Antibody Fv design against a Hyphomicrobiales HTH luxR-type domain-containing protein

Target sequence: MSCAEGCAMNHADRPSRIPLTRTELKCLRYVAQGWSDDEIGRSLILSRQEVESVLTNTINKLGTPNRSAAVAKADRLGLFSESLSGNPYPEATDHKKWS

Starting Fv: VH: QVQLVQSGAEVKKPGSSVKVSCKASGGNFNDYFMIWVRQAPGQGLEWMGRINGLVLMTNYAQKFQGRVTITADKSTTTAYMELSSLRSEDTAVYYCARLDLDDVDKGIEDWGQGTLVTVSS VL: DIQMTQSPSTLSASVGDRVTITCRASQSISDYLAWYQQKPGKAPKLLIYKASNLQSGVPSRFSGSGSGTEFTLTISSLQPDDFATYYCQQFYGPRLTFGQGTKLEIK

Modelled complex:
């Protein structure tokens, strides 16, 4: 059985093309930087429960089993190099240094 | 262009409920909190609550906890505020407003036109 | 909820005056504070965000300062368009609150 016609209808289902919202990407980027959900919530004025829900959405959108896998997939797909307002991978100056 | 369009004025009796709608156009509903603020005649601004447009979770002011319900329908980009057990002190203009989820430093820039709710016997 | 207390409740002043309005929080809110201007029959207009940042399009005679529990809004040389009611508002957490307002009247 061939997929002659149906393959064209899968554009919206391709995981690497499902757009993350600005908030979803920011939350995932902070996870990659080692921030706790409380730290993320304070920075984005979200409750801790909202941060958890946002990250759950992000994990599901990327089709990954957990946050570590979501971070790795987002990095591999170049999603952290996309900029919403500037440099895509700035060092966090108001957070613990990475050394 | 961002527009927040609210439902029309209402006259209600004490003990009833009111549900005000706020249709958002422009932007992505998932990028914003929808916020409800009221102002009684000659009085100050009073925050009632917010709904997170991305995950649909709510936070309410303590004063309104138990009487207010804020909901949203993403398919119509409409938020709703329902206030129950109305009393004459609930006579006010009810505003919806938008706050950017990932740039909260900017404060509340976009406001609806307001909906007058009059509670009288 | 975090209480925000403004003073004075009413302020009378003349065109050209320098005026200062204060806002005190019941607990530290860092610099998560905004100032709004409201004229009768209109929705509020954002003036200052994050305690001291001037919103685009707001005249430079407006300025904000403070952090922690005490904040000020200053109008350096009052203009006729500035007679309005002013509100502070904290956004330190998910539960926002406004101050009770300061009405600025022409003397």
């Amino acid at each position: 059985m061939s997929c002659a016609e149906g393959c064209a209808m899968n554009h919206a289902d391709r995981p690497s093309r499902i757009p993350l919202t600005r908030t979803e990407l920011k939350c995932l980027r902070y996870v990659a930087q080692g921030w706790s959900d409380d730290e993320i919530g304070r920075s984005l004025i979200l409750s801790r429960q909202e941060v958890e829900s946002v990250l759950t959405n992000t994990i599901n959108k990327l089709g990954t089993p957990n946050r570590s896998a979501a971070v790795a997939k987002a990095d591999r797909l170049g999603l952290f190099s996309e900029s919403l307002s500037g440099n895509p991978y700035p060092e966090a100056t108001d957070h613990k240094k990475w050394s | 262009q961002v527009q927040l369009v609210q439902s029309g004025a209402e006259v209600k009796k004490p003990g009833s409920s009111v549900k005000v709608s706020c249709k958002a156009s422009g932007g992505n509903f998932n990028d914003y909190f929808m916020i409800w603020v009221r102002q009684a005649p000659g009085q100050g601004l009073e925050w009632m609550g917010r709904i997170n447009g991305l995950v649909l979770m709510t936070n309410y002011a303590q004063k309104f906890q138990g009487r207010v319900t804020i909901t949203a329908d993403k398919s119509t980009t409409t938020a709703y505020m329902e206030l129950s057990s109305l009393r004459s002190e609930d006579t006010a203009v009810y505003y919806c407003a938008r706050l950017d989820l990932d740039d909260v430093d900017k404060g509340i820039e976009d406001w609806g036109q307001g909906t007058l709710v009059t509670v009288s016997s | 909820d975090i209480q925000m207390t403004q003073s004075p409740s009413t302020l009378s002043a003349s065109v050209g005056d320098r005026v200062t309005i204060t806002c005190r929080a019941s607990q530290s809110i860092s610099d998560y504070l905004a100032w709004y201007q409201q004229k009768p029959g209109k929705a509020p207009k954002l003036l200052i965000y994050k305690a001291s940042n001037l919103q685009s399009g707001v005249p430079s005679r407006f300025s904000g300062s403070g952090s922690g529990t005490e904040f000020t809004l200053t109008i350096s040389s009052l203009q006729p368009d500035d007679f309005a009611t002013y509100y502070c508002q904290q956004f330190y957490g998910p539960r926002l609150t406004f101050g009770q307002g300061t009405k600025l009247e022409i003397k």

The site combines helical target residues (R22–E24, K26, R42–L44, Q49, E50, S53, V54, N57) with loop residues T21 and I45–S47. Binder residues are labelled heavy or light and numbered sequentially along each chain, while unlabelled residues are the target's. All structures and effects here come from computation, not experiment.

At the start, heavy R50 forms a salt bridge with E50 and hydrogen-bonds to the I45 backbone, and heavy N52 hydrogen-bonds to E50. Heavy L54, V55 and M57 pack alongside them in CDR-H2, and heavy F33 rests on L46. In CDR-H3, heavy D100 and D102 pair with R22, and heavy V104 lies against L44 and I45. Each variant is built on the incumbent, the best design so far, and compared with it.

1. Heavy V55->I ranks lower. The valine packs on the helix at S53 and V54, whereas the isoleucine variant cannot be placed reliably on the target. The extra methylene may be hard to accommodate in this setting, but no contacts are available to confirm that.

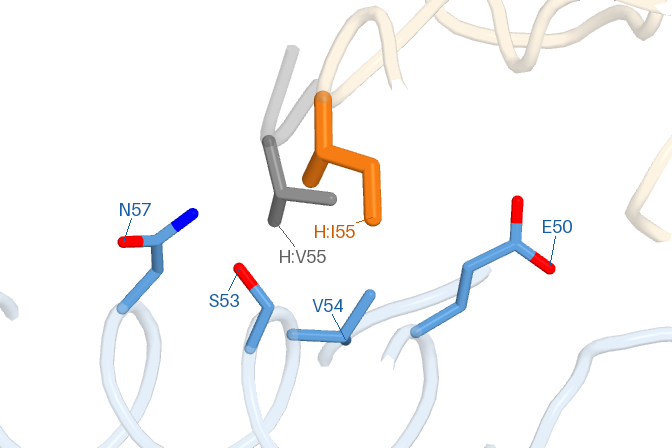
Heavy V55->I beside E50, S53, V54 and N57, with the old side chain gray, the new one orange and target residues blue. These views use one predicted model apiece and draw its polar contacts as dashes; the description keeps to bonds found in a majority of the models.

2. Heavy R50->I + light F91->N + light P94->Y is disfavored by the calculation, and its binding mode is uncertain. Isoleucine can supply neither the arginine's salt bridge to E50 nor its hydrogen bond to the I45 backbone. Light F91 and P94 only graze I45 and S47, respectively, so losing the arginine is a plausible cause, though it is not tested alone.

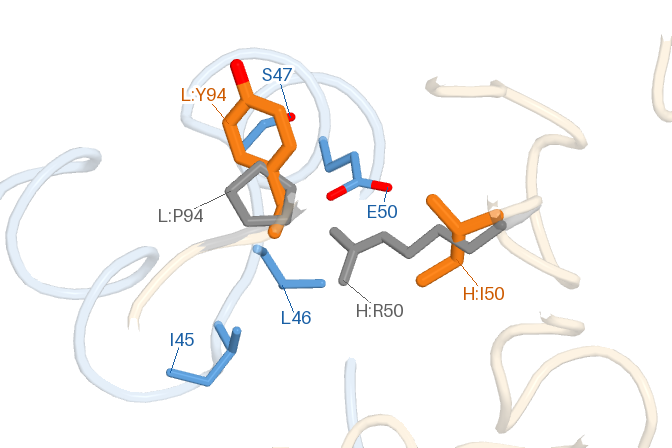
Heavy R50->I and light P94->Y, laid onto the earlier pose, with I45, L46, S47 and E50.

3. Light P94->T is expected to enhance affinity. Where the CDR-L3 proline merely brushes S47, threonine packs on both L46 and S47. A small side chain with a methyl and a hydroxyl seems to suit this partly greasy, partly polar loop. The variant becomes the incumbent.

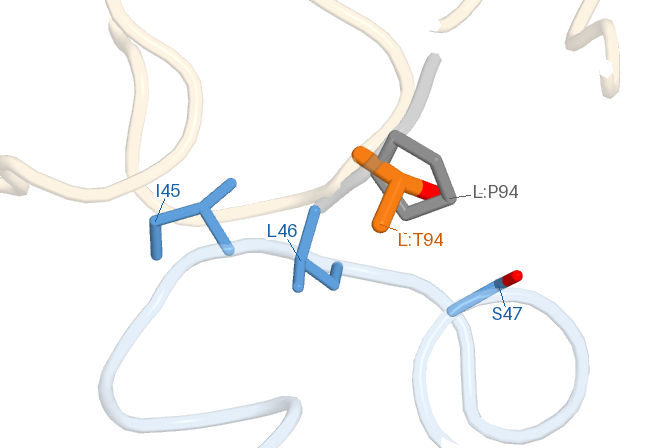
Light P94->T next to I45, L46 and S47.

4. Heavy V55->I, now in the presence of light T94, again ranks lower. The valine's packing on S53 and V54 gives way to a complex that cannot be modelled with confidence, so the light-chain change does not rescue this mutation.

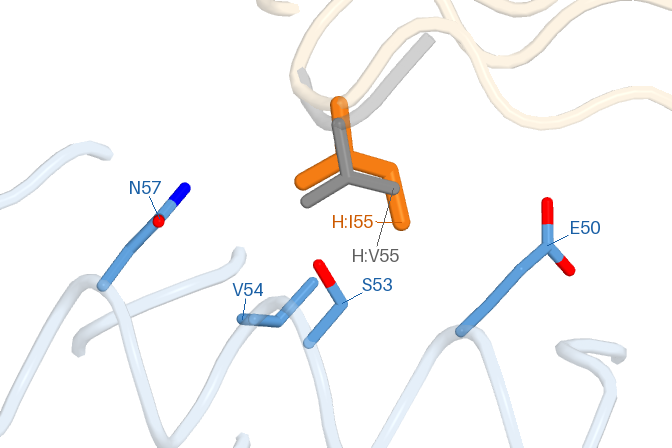
Heavy V55->I with E50, S53, V54 and N57.

5. With heavy N59->F + heavy D102->E, predicted affinity falls. Heavy D102 packs on R22, T23 and K26, forms a salt bridge with R22 and has a backbone hydrogen bond with K26, while heavy N59 only skims E50. The variant has no dependable pose, leaving it open whether the longer acid or the bulky ring near E50 is responsible.

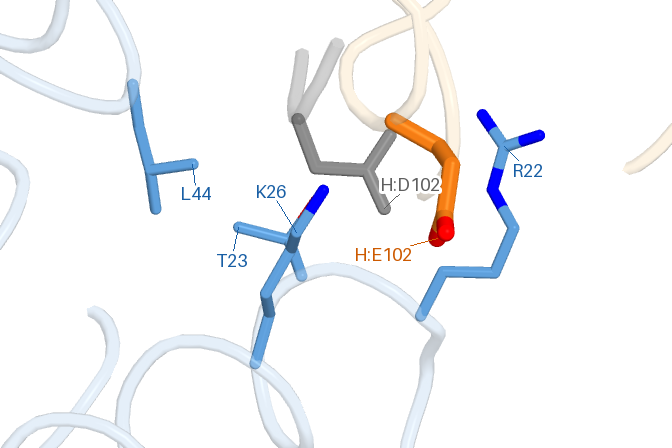
Heavy D102->E, laid onto the earlier pose, with R22, T23, K26 and L44.

6. Heavy Y32->F + heavy D100->N + heavy L101->F is disfavored. Neutral asparagine loses the salt bridge that heavy D100 makes with R22. Heavy F101 packs on T23, where the leucine lightly touches T23, L44 and L46, and heavy position 32 has no stable contact either way. The lost charge pair may outweigh the new packing, but the mutations are not separated.

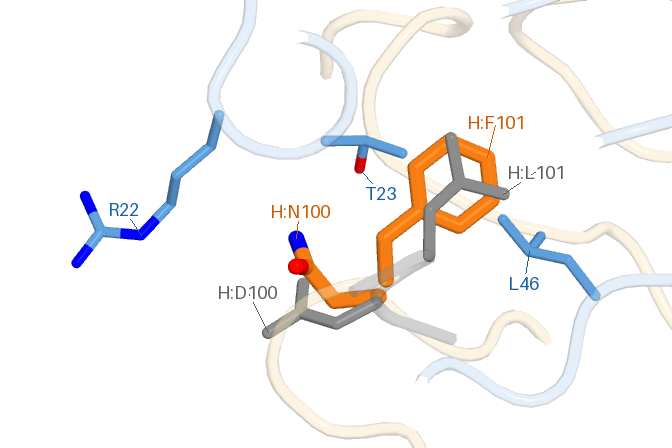
Heavy L101->F and heavy D100->N near R22, T23 and L46.

7. Heavy V104->P is favored by the calculation. In the incumbent the valine packs only on I45, while proline covers both L44 and I45 in a shifted pose. Its compact nonpolar ring probably fits this hydrophobic patch well and may also stiffen CDR-H3. The proline is carried forward.

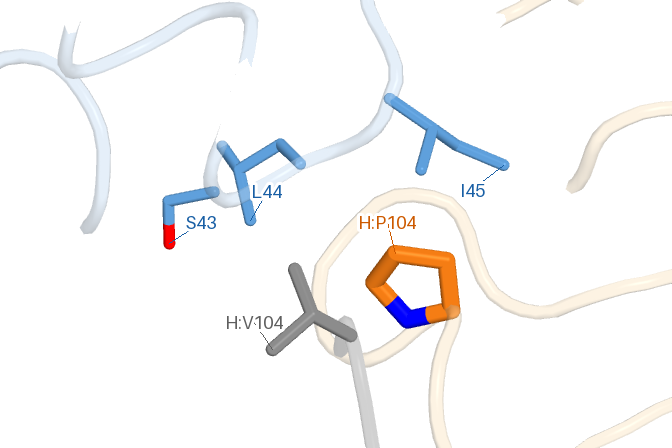
Heavy V104->P with S43, L44 and I45, the old binder laid onto the new pose.

8. Heavy P104->F ranks far lower. Phenylalanine keeps L44 and I45 and reaches S43 as well, but the pose moves and heavy D102 no longer packs on T23. The large ring appears to gain local contact at the expense of the loop's overall fit.

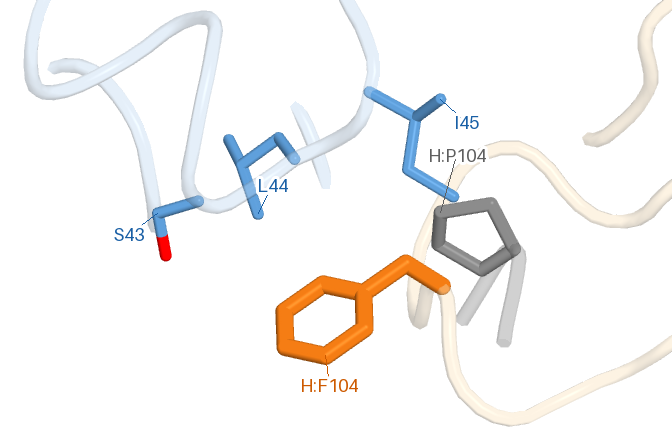
Heavy P104->F with S43, L44 and I45, the old binder laid onto the new pose.

9. For heavy L54->N, predicted affinity falls sharply. Leucine packs on T23, E24 and V54, whereas asparagine hydrogen-bonds to E24 and packs only on V54. Heavy D102 also loses its packing on T23. Elsewhere, heavy N30 gains packing on T21, and heavy D31 gains hydrogen bonds to T21 and the R22 backbone. These additions do not compensate, which suggests that nonpolar cover matters more here than extra hydrogen bonds.

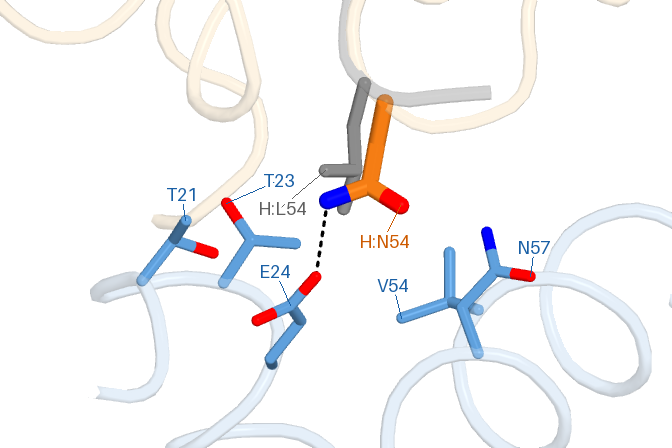
Heavy L54->N among T21, T23, E24, V54 and N57.

10. Heavy D102->Q is strongly disfavored, and no trustworthy complex emerges. The aspartate packs on R22 and T23, pairs with R22 and has a backbone hydrogen bond with K26. Glutamine is longer and uncharged, so it cannot form the salt bridge. This basic patch probably calls for an acid.

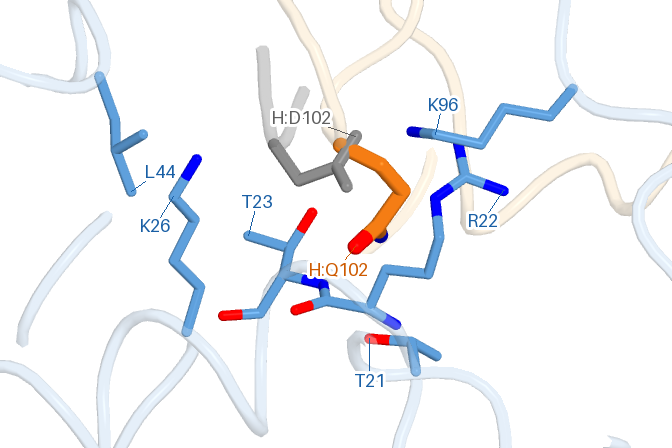
Heavy D102->Q, laid onto the earlier pose, with target residues including R22, T23 and K26.

11. Heavy D31->G + heavy F33->T + heavy D100->E is expected to reduce affinity greatly. In the incumbent, heavy D31 packs and forms a salt bridge with R22, heavy F33 packs on L46, and heavy D100 now lies against K97. The pose shifts, and none of the replacements holds a steady contact. Removing both a charge pair and aromatic packing is probably costly, though the individual shares are unknown.

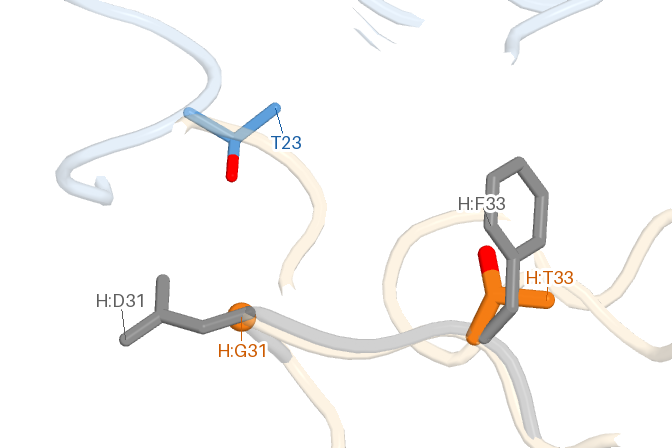
Heavy D31->G and heavy F33->T with T23, the old binder laid onto the new pose.

12. Heavy L99->S + heavy D103->E ranks higher. Neither CDR-H3 position has a lasting contact with the target before or after, but light Y32 now packs on I45. The effect may be indirect, through loop shape, and the contacts do not show which mutation matters. Both enter the incumbent.

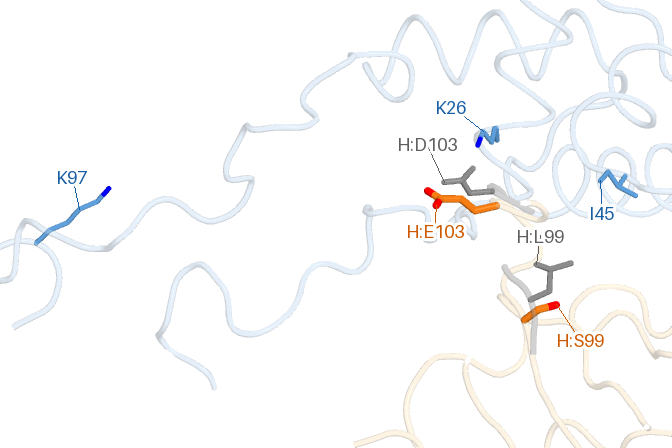
Heavy L99->S and heavy D103->E with K26, I45 and K97.

13. Heavy N59->P lowers predicted affinity. The asparagine's faint contact with E50 disappears, and heavy L101 stops packing on T23. Proline lacks a backbone NH and may disturb the strand leaving CDR-H2, which could explain an effect beyond its own position.

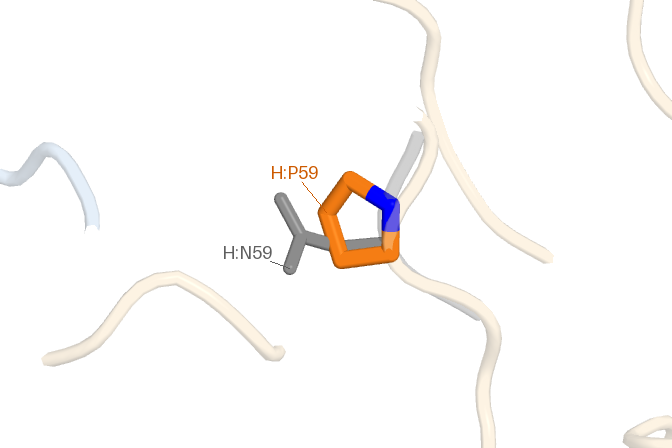
Heavy N59->P, with the old binder laid onto the new pose and no target residue close enough to draw.

14. Heavy N30->I is disfavored by the calculation. Isoleucine packs on T21, which the asparagine only grazes, so the contacts do not account for the result. A hydrophobic side chain may simply be a poor match for this polar edge of the site.

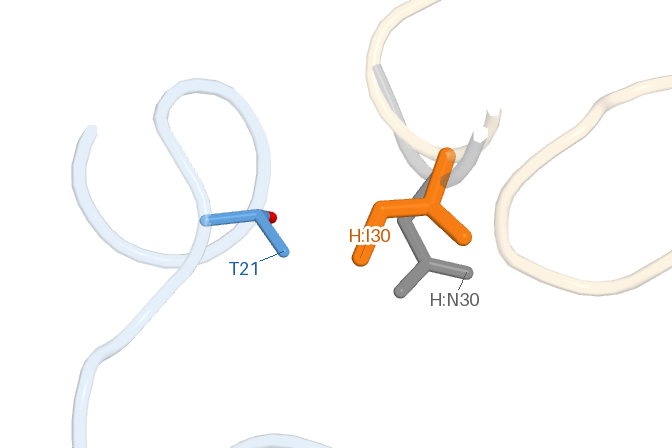
Heavy N30->I beside T21.

15. With heavy V55->I + heavy E109->L + light L96->Q, predicted affinity rises. Heavy I55 keeps the valine's packing on S53 and V54 and extends it to E50. Light Q96 just reaches I45, where the leucine has no steady contact, and heavy position 109 has none in either form. Because the isoleucine ranks lower alone in variants 1 and 4, its fit may depend on these partners or on the mutations kept since then. No single change can be credited, and all three are carried forward.

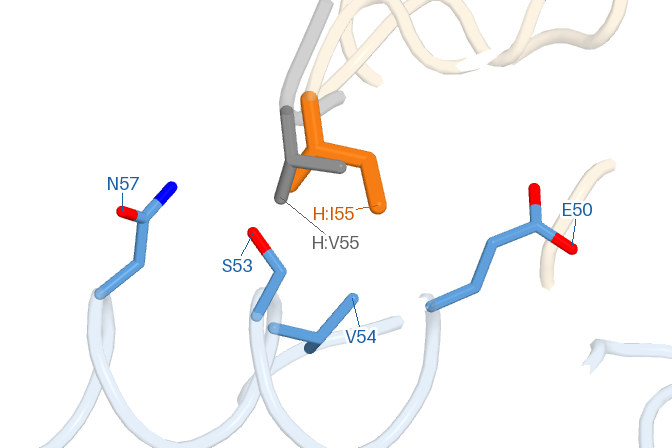
Heavy V55->I against E50, S53, V54 and N57.

16. Heavy D102->E + heavy P104->S ranks lower. Glutamate preserves the aspartate's contacts and adds packing and a salt bridge with K26. Serine keeps I45 but trades packing on L44 for a hydrogen bond to its backbone, and light F91 gains packing on I45. Losing the proline's rigidity and nonpolar surface may outweigh these gains, although the glutamate, also present in variant 5, could share the cost.

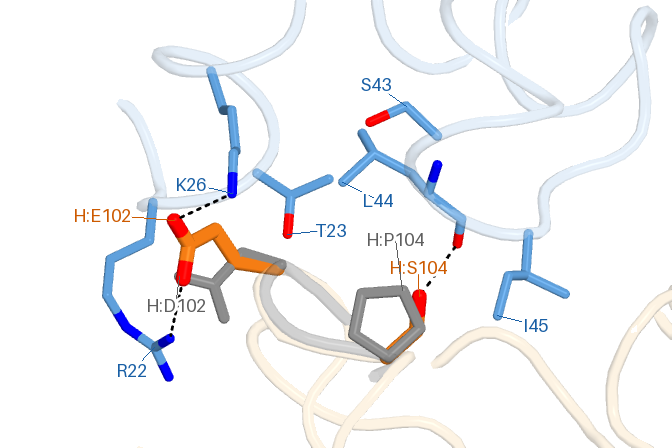
Heavy D102->E and heavy P104->S with R22, T23, K26, S43, L44 and I45.

The best design overall is variant 15, which ranks far above the start and has a confidently predicted interface. It carries heavy V55->I + heavy L99->S + heavy D103->E + heavy V104->P + heavy E109->L + light P94->T + light L96->Q.

Final Fv: VH: QVQLVQSGAEVKKPGSSVKVSCKASGGNFNDYFMIWVRQAPGQGLEWMGRINGLILMTNYAQKFQGRVTITADKSTTTAYMELSSLRSEDTAVYYCARSDLDEPDKGILDWGQGTLVTVSS VL: DIQMTQSPSTLSASVGDRVTITCRASQSISDYLAWYQQKPGKAPKLLIYKASNLQSGVPSRFSGSGSGTEFTLTISSLQPDDFATYYCQQFYGTRQTFGQGTKLEIK

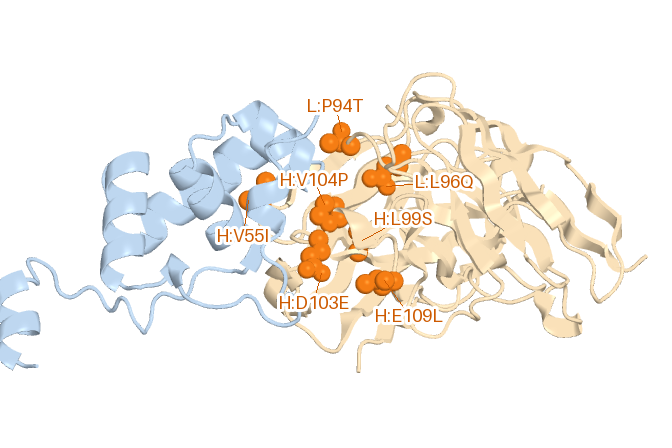
The whole final complex, with the target pale blue, the binder pale orange and side chains that differ from the start as orange spheres.

The predictions favor a binder that meets the target's charges and covers its nonpolar patches with closely fitting side chains. R22 is paired with aspartates at heavy 31 and 102, the latter supported by a single-mutation test. E50 is held by heavy R50 and N52, with heavy M57 packing alongside. The T23, E24 and V54 surface prefers leucine to asparagine at heavy 54, and heavy 55 takes valine or, in a suitable background, isoleucine.

Along R42–S47, the favored arrangement has proline at heavy 104 on L44 and I45, threonine at light 94 on L46 and S47, and aromatics at heavy 33, light 32 and light 92 on L46, I45 and R42, respectively. The calculations argue against neutralizing heavy D102, making heavy 54 polar, or placing a bulky ring at heavy 104, proline at heavy 59 or isoleucine at heavy 30. Additional contacts alone do not guarantee higher predicted affinity, particularly when they displace existing packing.